# Editing a minibinder against ThsB

The starting design is a 71-residue minibinder with two helices joined by a loop, and the calculation cannot place it reliably on its target. That target is a bacterial TIR-like domain-containing protein, Thoeris ThsB. All structures and outcomes here are computed predictions, untested in the laboratory.

Target sequence: MIIMARRVFFSFHYQRDIWRINQIRNLHEIVGCAAAGFQDASLWEEAKKKGDAEIKKMIDGALERTTVTVVFIGAKTAGRKFINYEIEKSIARGNGLVGIQIHHLKDKDGNTDTPGDTPALLTKHGVPVYRYVDGDKLAARIEEAAKKAGK

Starting binder, the first lead: SDEKFEFLTELIYLIMEAFQNPDMLLNTPEKFEEFIQTSKELVKEISKAKTKEEYEEVIKKLKDYIKENKQ

Co-folded model of the target and the binder:
């Protein structure tokens, strides 16, 4: 029997939190990326020159065939424009959603962050938020979110 | 152009797929920083490129880098 991999979209703040996400990344079932996480990095330089519409188009493409969106919550996650867009589009397409706090994970320099605010759209839509513990717990939270969304 | 943007999109998706691949050797600060810096350089190269052949060369450089850095 082949266990079908679940396609998951990661929404996170690239510059602040990518090393934290690097510590989590060996979940083989996760596909996609958070364009908003990369808006502050030079990786999106050409898309930024074309404006918000092109960045949104890339986000839309990355969301295709995903079933769950995980919003990783660090110190500077809440209030970012494209993270909000990712949450809105995830809701509109019927993805499961879950917030995962990661501020307690160390960055590249060994530093933790203070807890960040939960993005308001998660609170508004009753999306559960949990602290990251380990990969097994994260996988369980992803499946819970999928089940709630009928995925 | 639309063509350049399509290749930029492909490059970025490949970078993200590599980041999420557990076989990629990114487990030290040095390897992680090398990956980030290489990715930034390749995005800059494709942004300056003007022909399809140049876009394809950048994609190939990333794929070669990924292959060289897997276990």
């Amino acid at each position: 029997m082949i266990i079908m991999a679940r396609r998951v979209f990661f929404s996170f703040h690239y510059q602040r939190d990518i090393w934290r996400i690097n510590q989590i990344r060996n979940l083989h079932e996760i596909v996609g990326c958070a364009a908003a996480g990369f808006q502050d990095a030079s990786l999106w330089e050409e898309a930024k020159k074309k404006g918000d519409a092109e960045i949104k188009k890339m986000i839309d493409g990355a969301l295709e065939r995903t079933t769950v969106t995980v919003v990783f919550i660090g110190a500077k996650t809440a209030g970012r424009k494209f993270i909000n867009y990712e949450i809105e589009k995830s809701i509109a397409r019927g993805n499961g959603l879950v917030g995962i706090q990661i501020h307690h994970l160390k960055d590249k320099d060994g530093n933790t962050d203070t807890p960040g605010d939960t993005p308001a759209l998660l609170t508004k839509h009753g999306v559960p938020v949990y602290r990251y513990v380990d990969g097994d717990k994260l996988a369980a939270r992803i499946e819970e979110a999928a089940k709630k969304a009928g995925k | 152009s639309d063509e350049k943007f399509e290749f930029l999109t492909e490059l970025i998706y490949l970078i993200m797929e590599a980041f999420q691949n557990p076989d990629m050797l990114l487990n030290t600060p040095e390897k992680f920083e090398e990956f980030i810096q290489t990715s930034k350089e390749l995005v800059k190269e494709i942004s300056k490129a003007k022909t399809k052949e140049e876009y394809e060369e950048v994609i190939k450089k990333l794929k070669d880098y990924i292959k060289e850095n897997k276990q």

## Variant 1

Binder P22, in the loop, and E33, in helix 2, have no established target contacts. What does P22->A + E33->R do?

Predicted binding is weaker, and the lead stands. The pair frees the loop backbone and reverses a charge, but with the pose still uncertain, neither edit can be blamed.

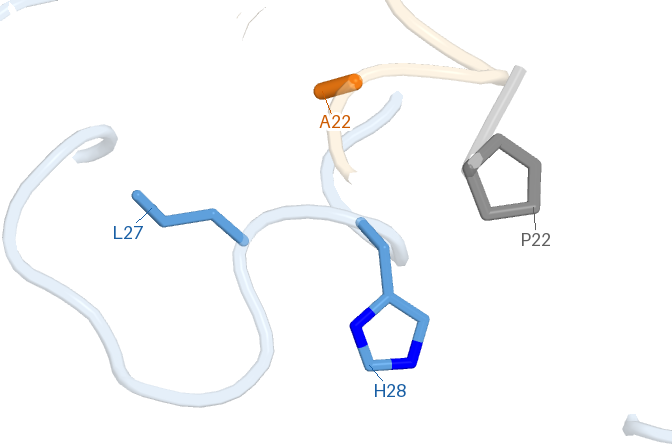
P22->A near target L27 and H28, with the old binder overlaid on the new pose; the old side chain is gray, the new one orange and the target blue. Dashes in these pictures mark polar contacts in a single prediction; the description keeps to bonds found in a majority of the models.

## Variant 2

Binder F5 in helix 1 and M24 in the loop also lack known partners. How does F5->K + M24->Y fare?

The calculation disfavors it. No settled pose emerges to show whether the new charge or the new ring is responsible.

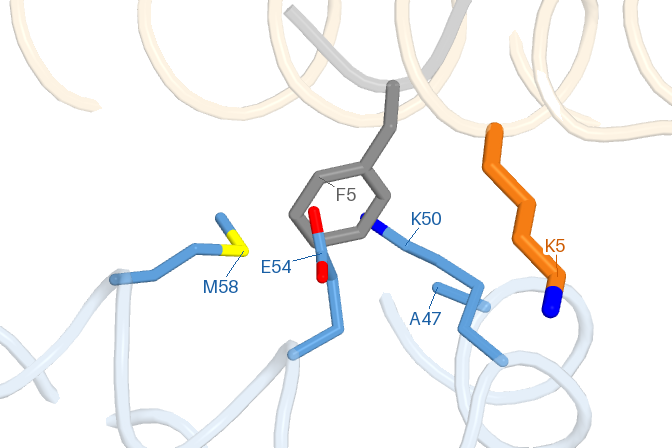
F5->K beside target A47, K50, E54 and M58.

## Variant 3

Y13->F + F32->Y removes a hydroxyl from binder helix 1 and adds one to helix 2, at positions without defined contacts. Does the exchange matter?

It is expected to hurt. The binder's placement remains unresolved, so contacts offer no explanation.

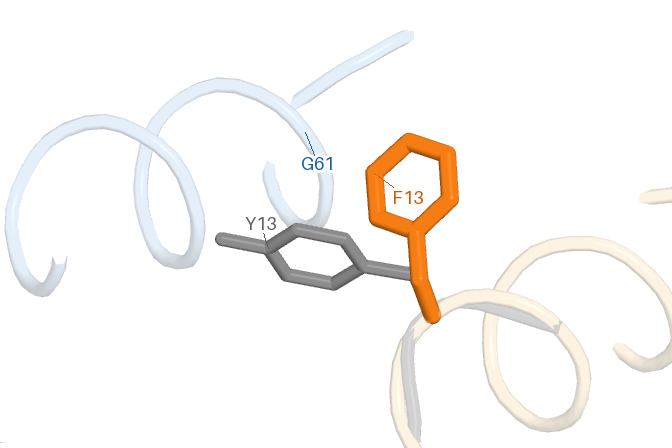
Y13->F near target G61, with the old binder overlaid on the new pose.

## Variant 4

Binder V43, in helix 2, has no assigned partner. What follows from V43->I?

Predicted binding is essentially unchanged, and valine stays. The extra carbon preserves the branched, nonpolar character and brings no reliable pose.

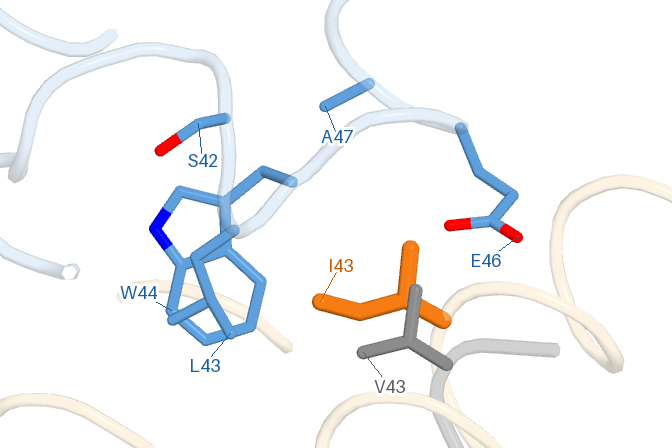
V43->I amid target L43, W44, E46 and A47.

## Variant 5

P22->I + K40->Y puts larger hydrophobic groups in the binder's loop and helix 2, where contacts are still unknown. What is the effect?

The result is a predicted loss. Neither new residue finds a dependable partner, and the cause is unclear.

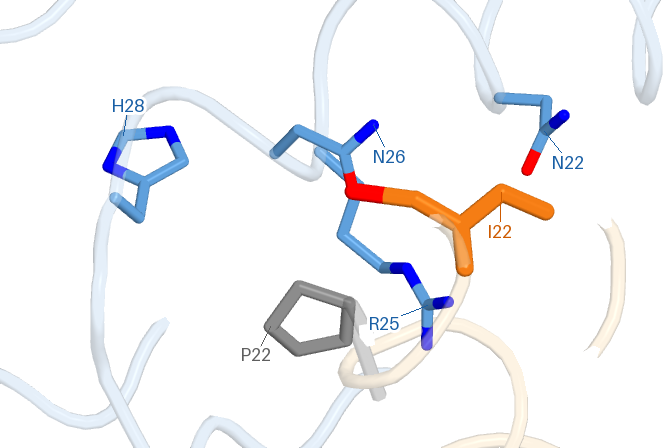
P22->I near target N22, R25, N26 and H28.

## Variant 6

What if the binder's loop proline, still without a defined contact, becomes acidic through P22->D?

The calculation is about indifferent, so proline is kept. With no trustworthy pose, this says little about the target's taste for charge.

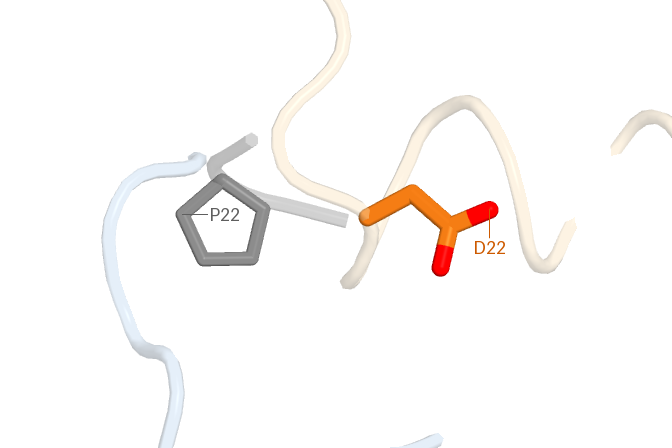
P22->D with the old binder overlaid on the new pose and no target residue close enough to draw.

## Variant 7

Binder L26 in the loop and S47 in helix 2 have no firm contacts. How does L26->E + S47->N compare?

It is predicted to diminish binding. The pose stays uncertain, though burying a charge or placing asparagine in a helix could each strain the binder's fold.

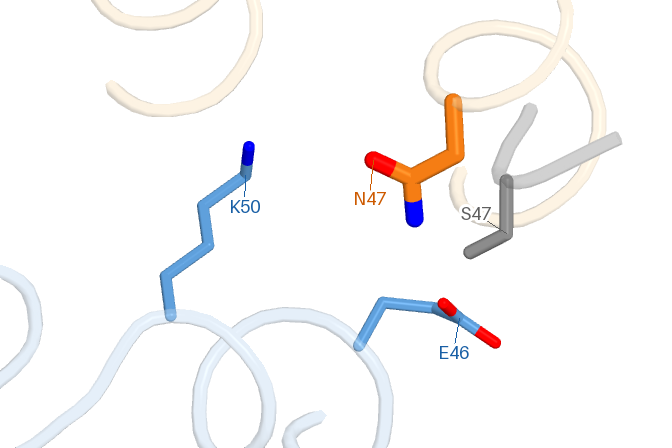
S47->N near target E46 and K50.

## Variant 8

L26->I shifts a side-chain branch at that same unplaced binder loop position. What changes?

Predicted binding stays about level, and leucine remains. I26 does rest against target R25 and form a backbone hydrogen bond to target N22, but these contacts bring no clear advantage.

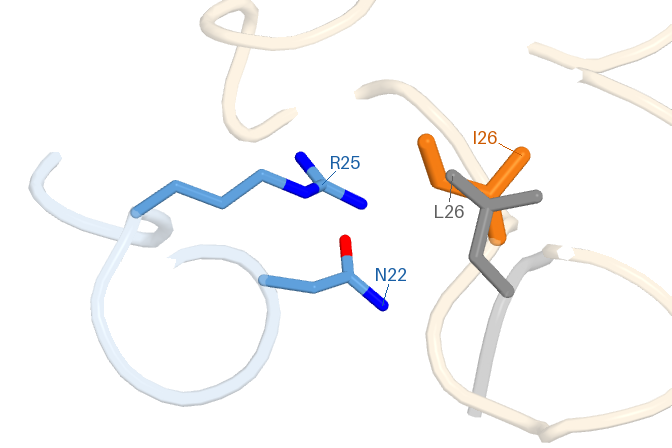
L26->I beside target N22 and R25.

## Variant 9

Binder F19 in helix 1 and F32 in helix 2 have no established contacts in the current lead. What does F19->L + F32->H do?

The pair is expected to hurt. Losing two phenyl rings may remove useful nonpolar surface, but there is no dependable pose to confirm it.

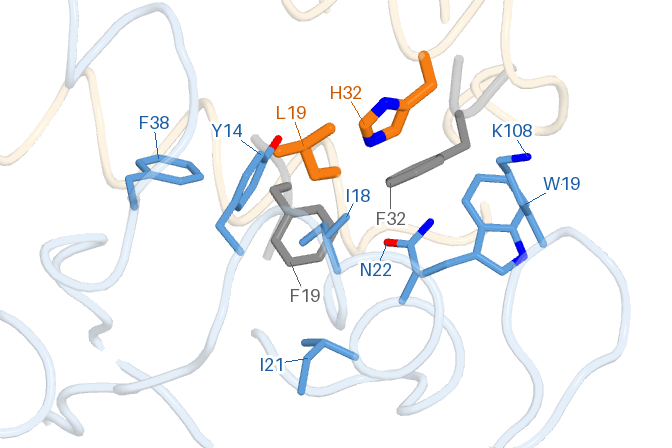
F19->L + F32->H near target Y14, I18, W19, I21 and N22.

## Variant 10

Binder Q20, a polar residue at the end of helix 1, has no known partner. How does Q20->F fare?

Predicted binding is far stronger, and this variant becomes the current lead. F20 nestles against target F10, F12, I21 and G32, and the binder now has a defined pose. The ring probably anchors it by covering an aromatic, nonpolar patch that suits glutamine's amide poorly.

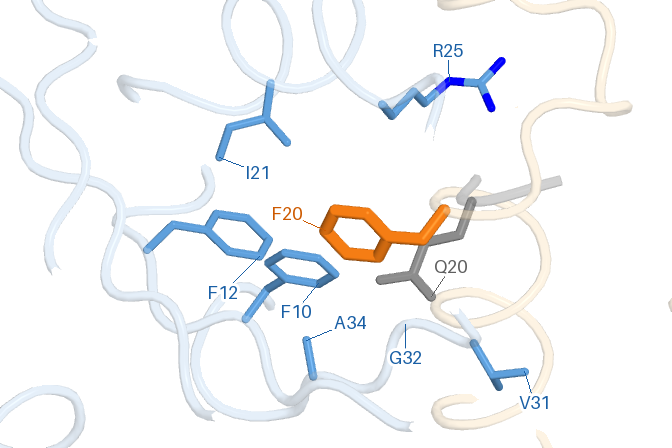
Q20->F among target F10, F12, I21 and G32.

## Variant 11

In helix 1, binder F5 lies against target E54 and M58, while binder M16 touches target F12, A34 and F38. What comes of F5->M + M16->L?

Binding is predicted to weaken, so the edits are dropped. M5 meets target K50 and E54 but misses M58, and L16 touches target A34 and W44 but loses F12 and F38. The salt bridge from binder E17 to target R7 also disappears. Poorer nonpolar packing at either position could contribute.

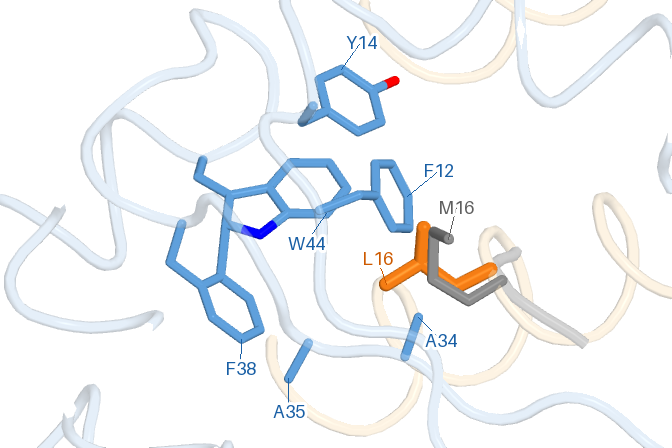
M16->L near target F12, A34, F38 and W44.

## Variant 12

Binder K40, in helix 2, leans on target L43. What does K40->V change?

There is no appreciable predicted gain or loss, and lysine stays. V40 still touches target L43, and binder I12 picks up target F38. The L43 contact apparently needs only some hydrocarbon, which either side chain supplies.

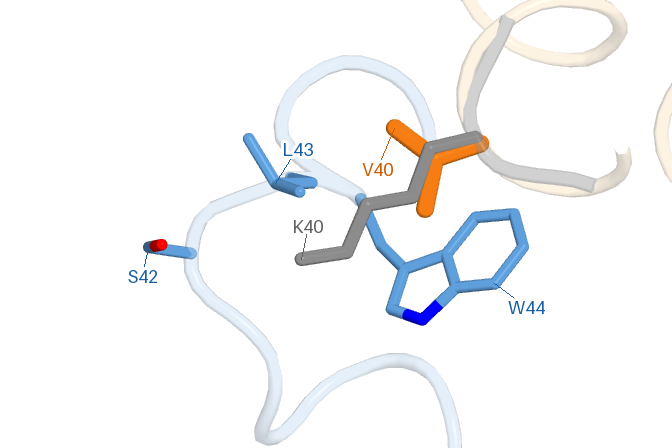
K40->V beside target S42, L43 and W44.

## Variant 13

Binder Y13 lies along target M58, G61 and A62, hydrogen bonding to the backbones of M58 and A62. Binder F19 covers target I18, I21, N22 and R25. How does Y13->H + F19->L perform in helix 1?

The predicted loss is large, and the lead is retained. H13 loses the hydrogen bond to target A62 and the packing against M58. L19 keeps its backbone hydrogen bond to target R25 but packs only against I18. Both smaller side chains seem to lack the needed reach, though their separate costs are unknown.

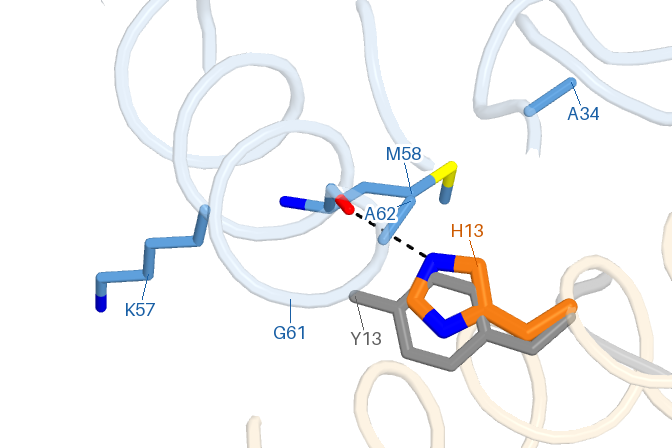
Y13->H beside target M58, G61 and A62.

## Variant 14

In helix 1, binder L8 touches target M58, and binder F20 sits against target F10, F12, I21 and G32. What does L8->I + F20->L do?

It is disfavored by the calculation. I8 contacts target E46 instead of M58, while L20 reaches target F10, G32 and C33 but lets go of F12 and I21. Leucine may fill this patch less well than a flat ring, although the edit at position 8 could share the blame.

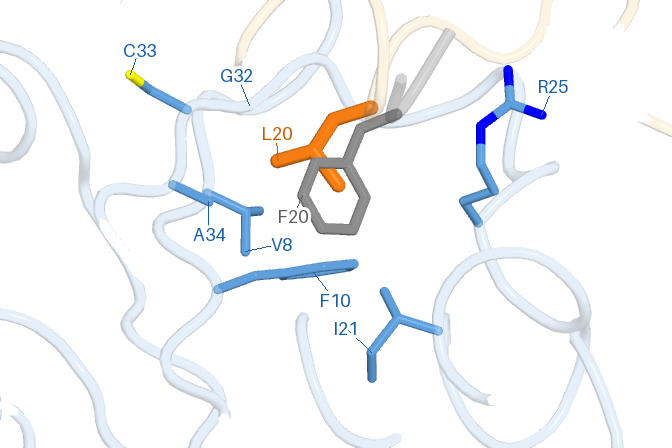
F20->L among target F10, I21, G32 and C33.

## Variant 15

Binder M24 makes a backbone hydrogen bond from the loop to target R25, and binder P29, at the start of helix 2, touches target W19 and K108. What follows from M24->A + P29->F?

Predicted binding is much weaker, and neither edit is kept. F29 retains proline's partners, but A24 makes no lasting contact. Binder N21 loses its backbone hydrogen bond to target R25, while binder L26 gains one. Since these bonds involve the backbone, either edit may be reshaping the loop.

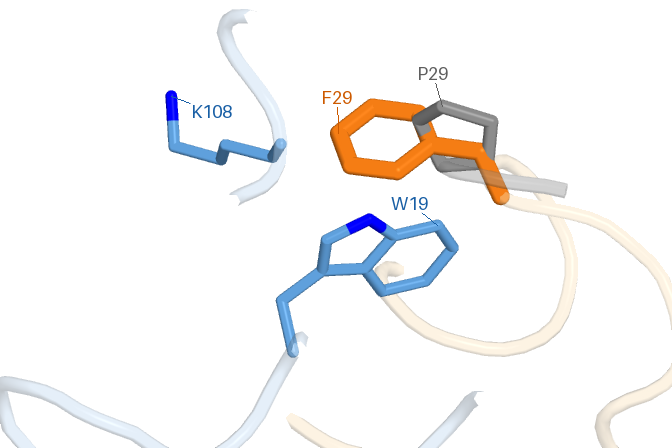
P29->F beside target W19 and K108.

## Variant 16

Binder M16, in helix 1, contacts target F12, A34 and F38, and binder E33, in helix 2, forms a salt bridge with target K108. How does M16->W + E33->Q fare?

It is predicted to boost binding greatly, and both edits enter the current lead. W16 spreads across target F12, Y14, I18, A34, A36, L43 and W44 and hydrogen bonds to the backbone of A36. Q33 has no persistent contact. Binder I12, I15 and E17 also gain contact with target F38, W44 and V31, respectively.

The broad indole, with its NH donor, plausibly fills a hollow that methionine and leucine only partly occupy. Neither edit is tried alone, however, so the credit belongs to the pair.

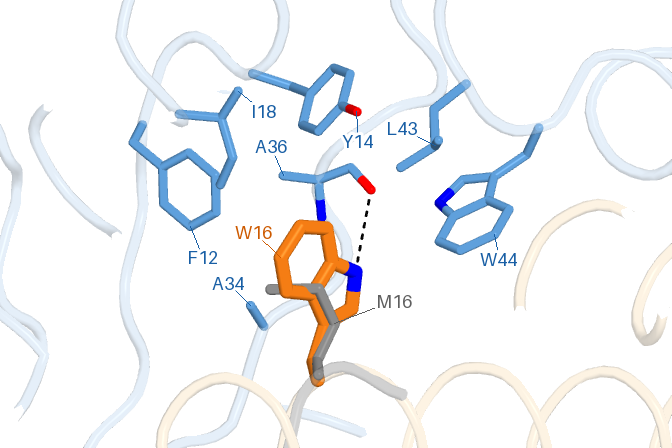
M16->W among target F12, Y14, I18, A34, A36, L43 and W44.

## Variant 17

Binder M24 still holds its backbone hydrogen bond from the loop to target R25, and binder F32 in helix 2 rests on target I18, W19 and N22. What does M24->K + F32->L do?

The pair is expected to hurt badly and is discarded. K24 has no stable contact, and L32 loses target I18. Binder N21 and L26 lose their backbone hydrogen bonds to target R25 and N22, and binder S39 leaves target W44. As with alanine at position 24, the loop may be losing methionine's support, but the smaller residue at 32 could also loosen the fit.

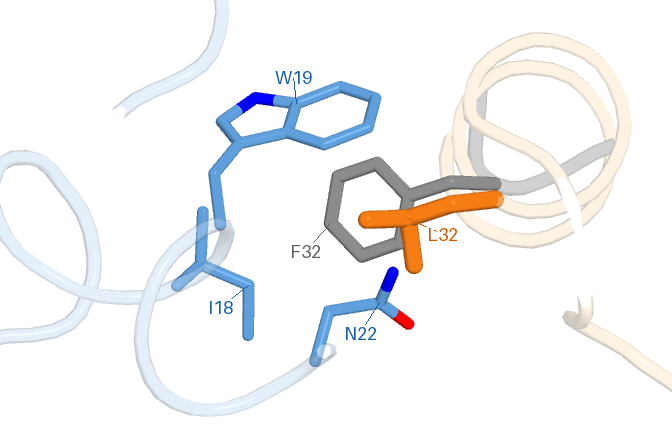
F32->L beside target I18, W19 and N22.

## What this target wants from a binder

The best design is variant 16, carrying M16->W + Q20->F + E33->Q. Its modelled interface is confident, and its predicted binding is far stronger than at the start.

Final binder: SDEKFEFLTELIYLIWEAFFNPDMLLNTPEKFQEFIQTSKELVKEISKAKTKEEYEEVIKKLKDYIKENKQ

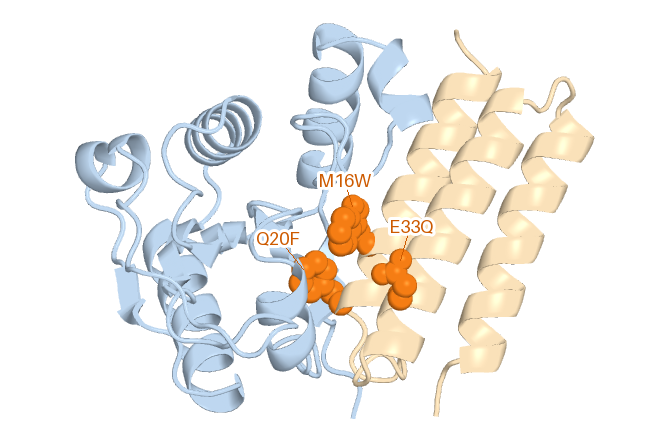
The final complex, with the target pale blue, the binder pale orange and side chains that differ from the start as orange spheres.

The predictions favor large aromatic side chains along binder helix 1. The clearest case is F20, on the patch around target F10, F12 and I21. Beside it, binder W16 combines broad packing with a hydrogen bond to target A36. Binder Y13 reaches the backbone of target M58 and A62, and binder F19 covers target I18 and I21. Nonpolar binder F5, L8 and I12 extend the interface over target M58, while acidic binder E17 pairs with target R7.

Beyond that helix, the calculations favor keeping binder M24 in a loop whose backbone bonds to target R25 and N22, with binder P29 and F32 against target W19. Binder position 40 accepts lysine or valine, and the salt bridge to target K108 appears dispensable alongside W16.

The predictions argue against shrinking the interface aromatics or disturbing the loop around binder M24. Those warnings come from paired edits, so the cost of each single substitution remains uncertain.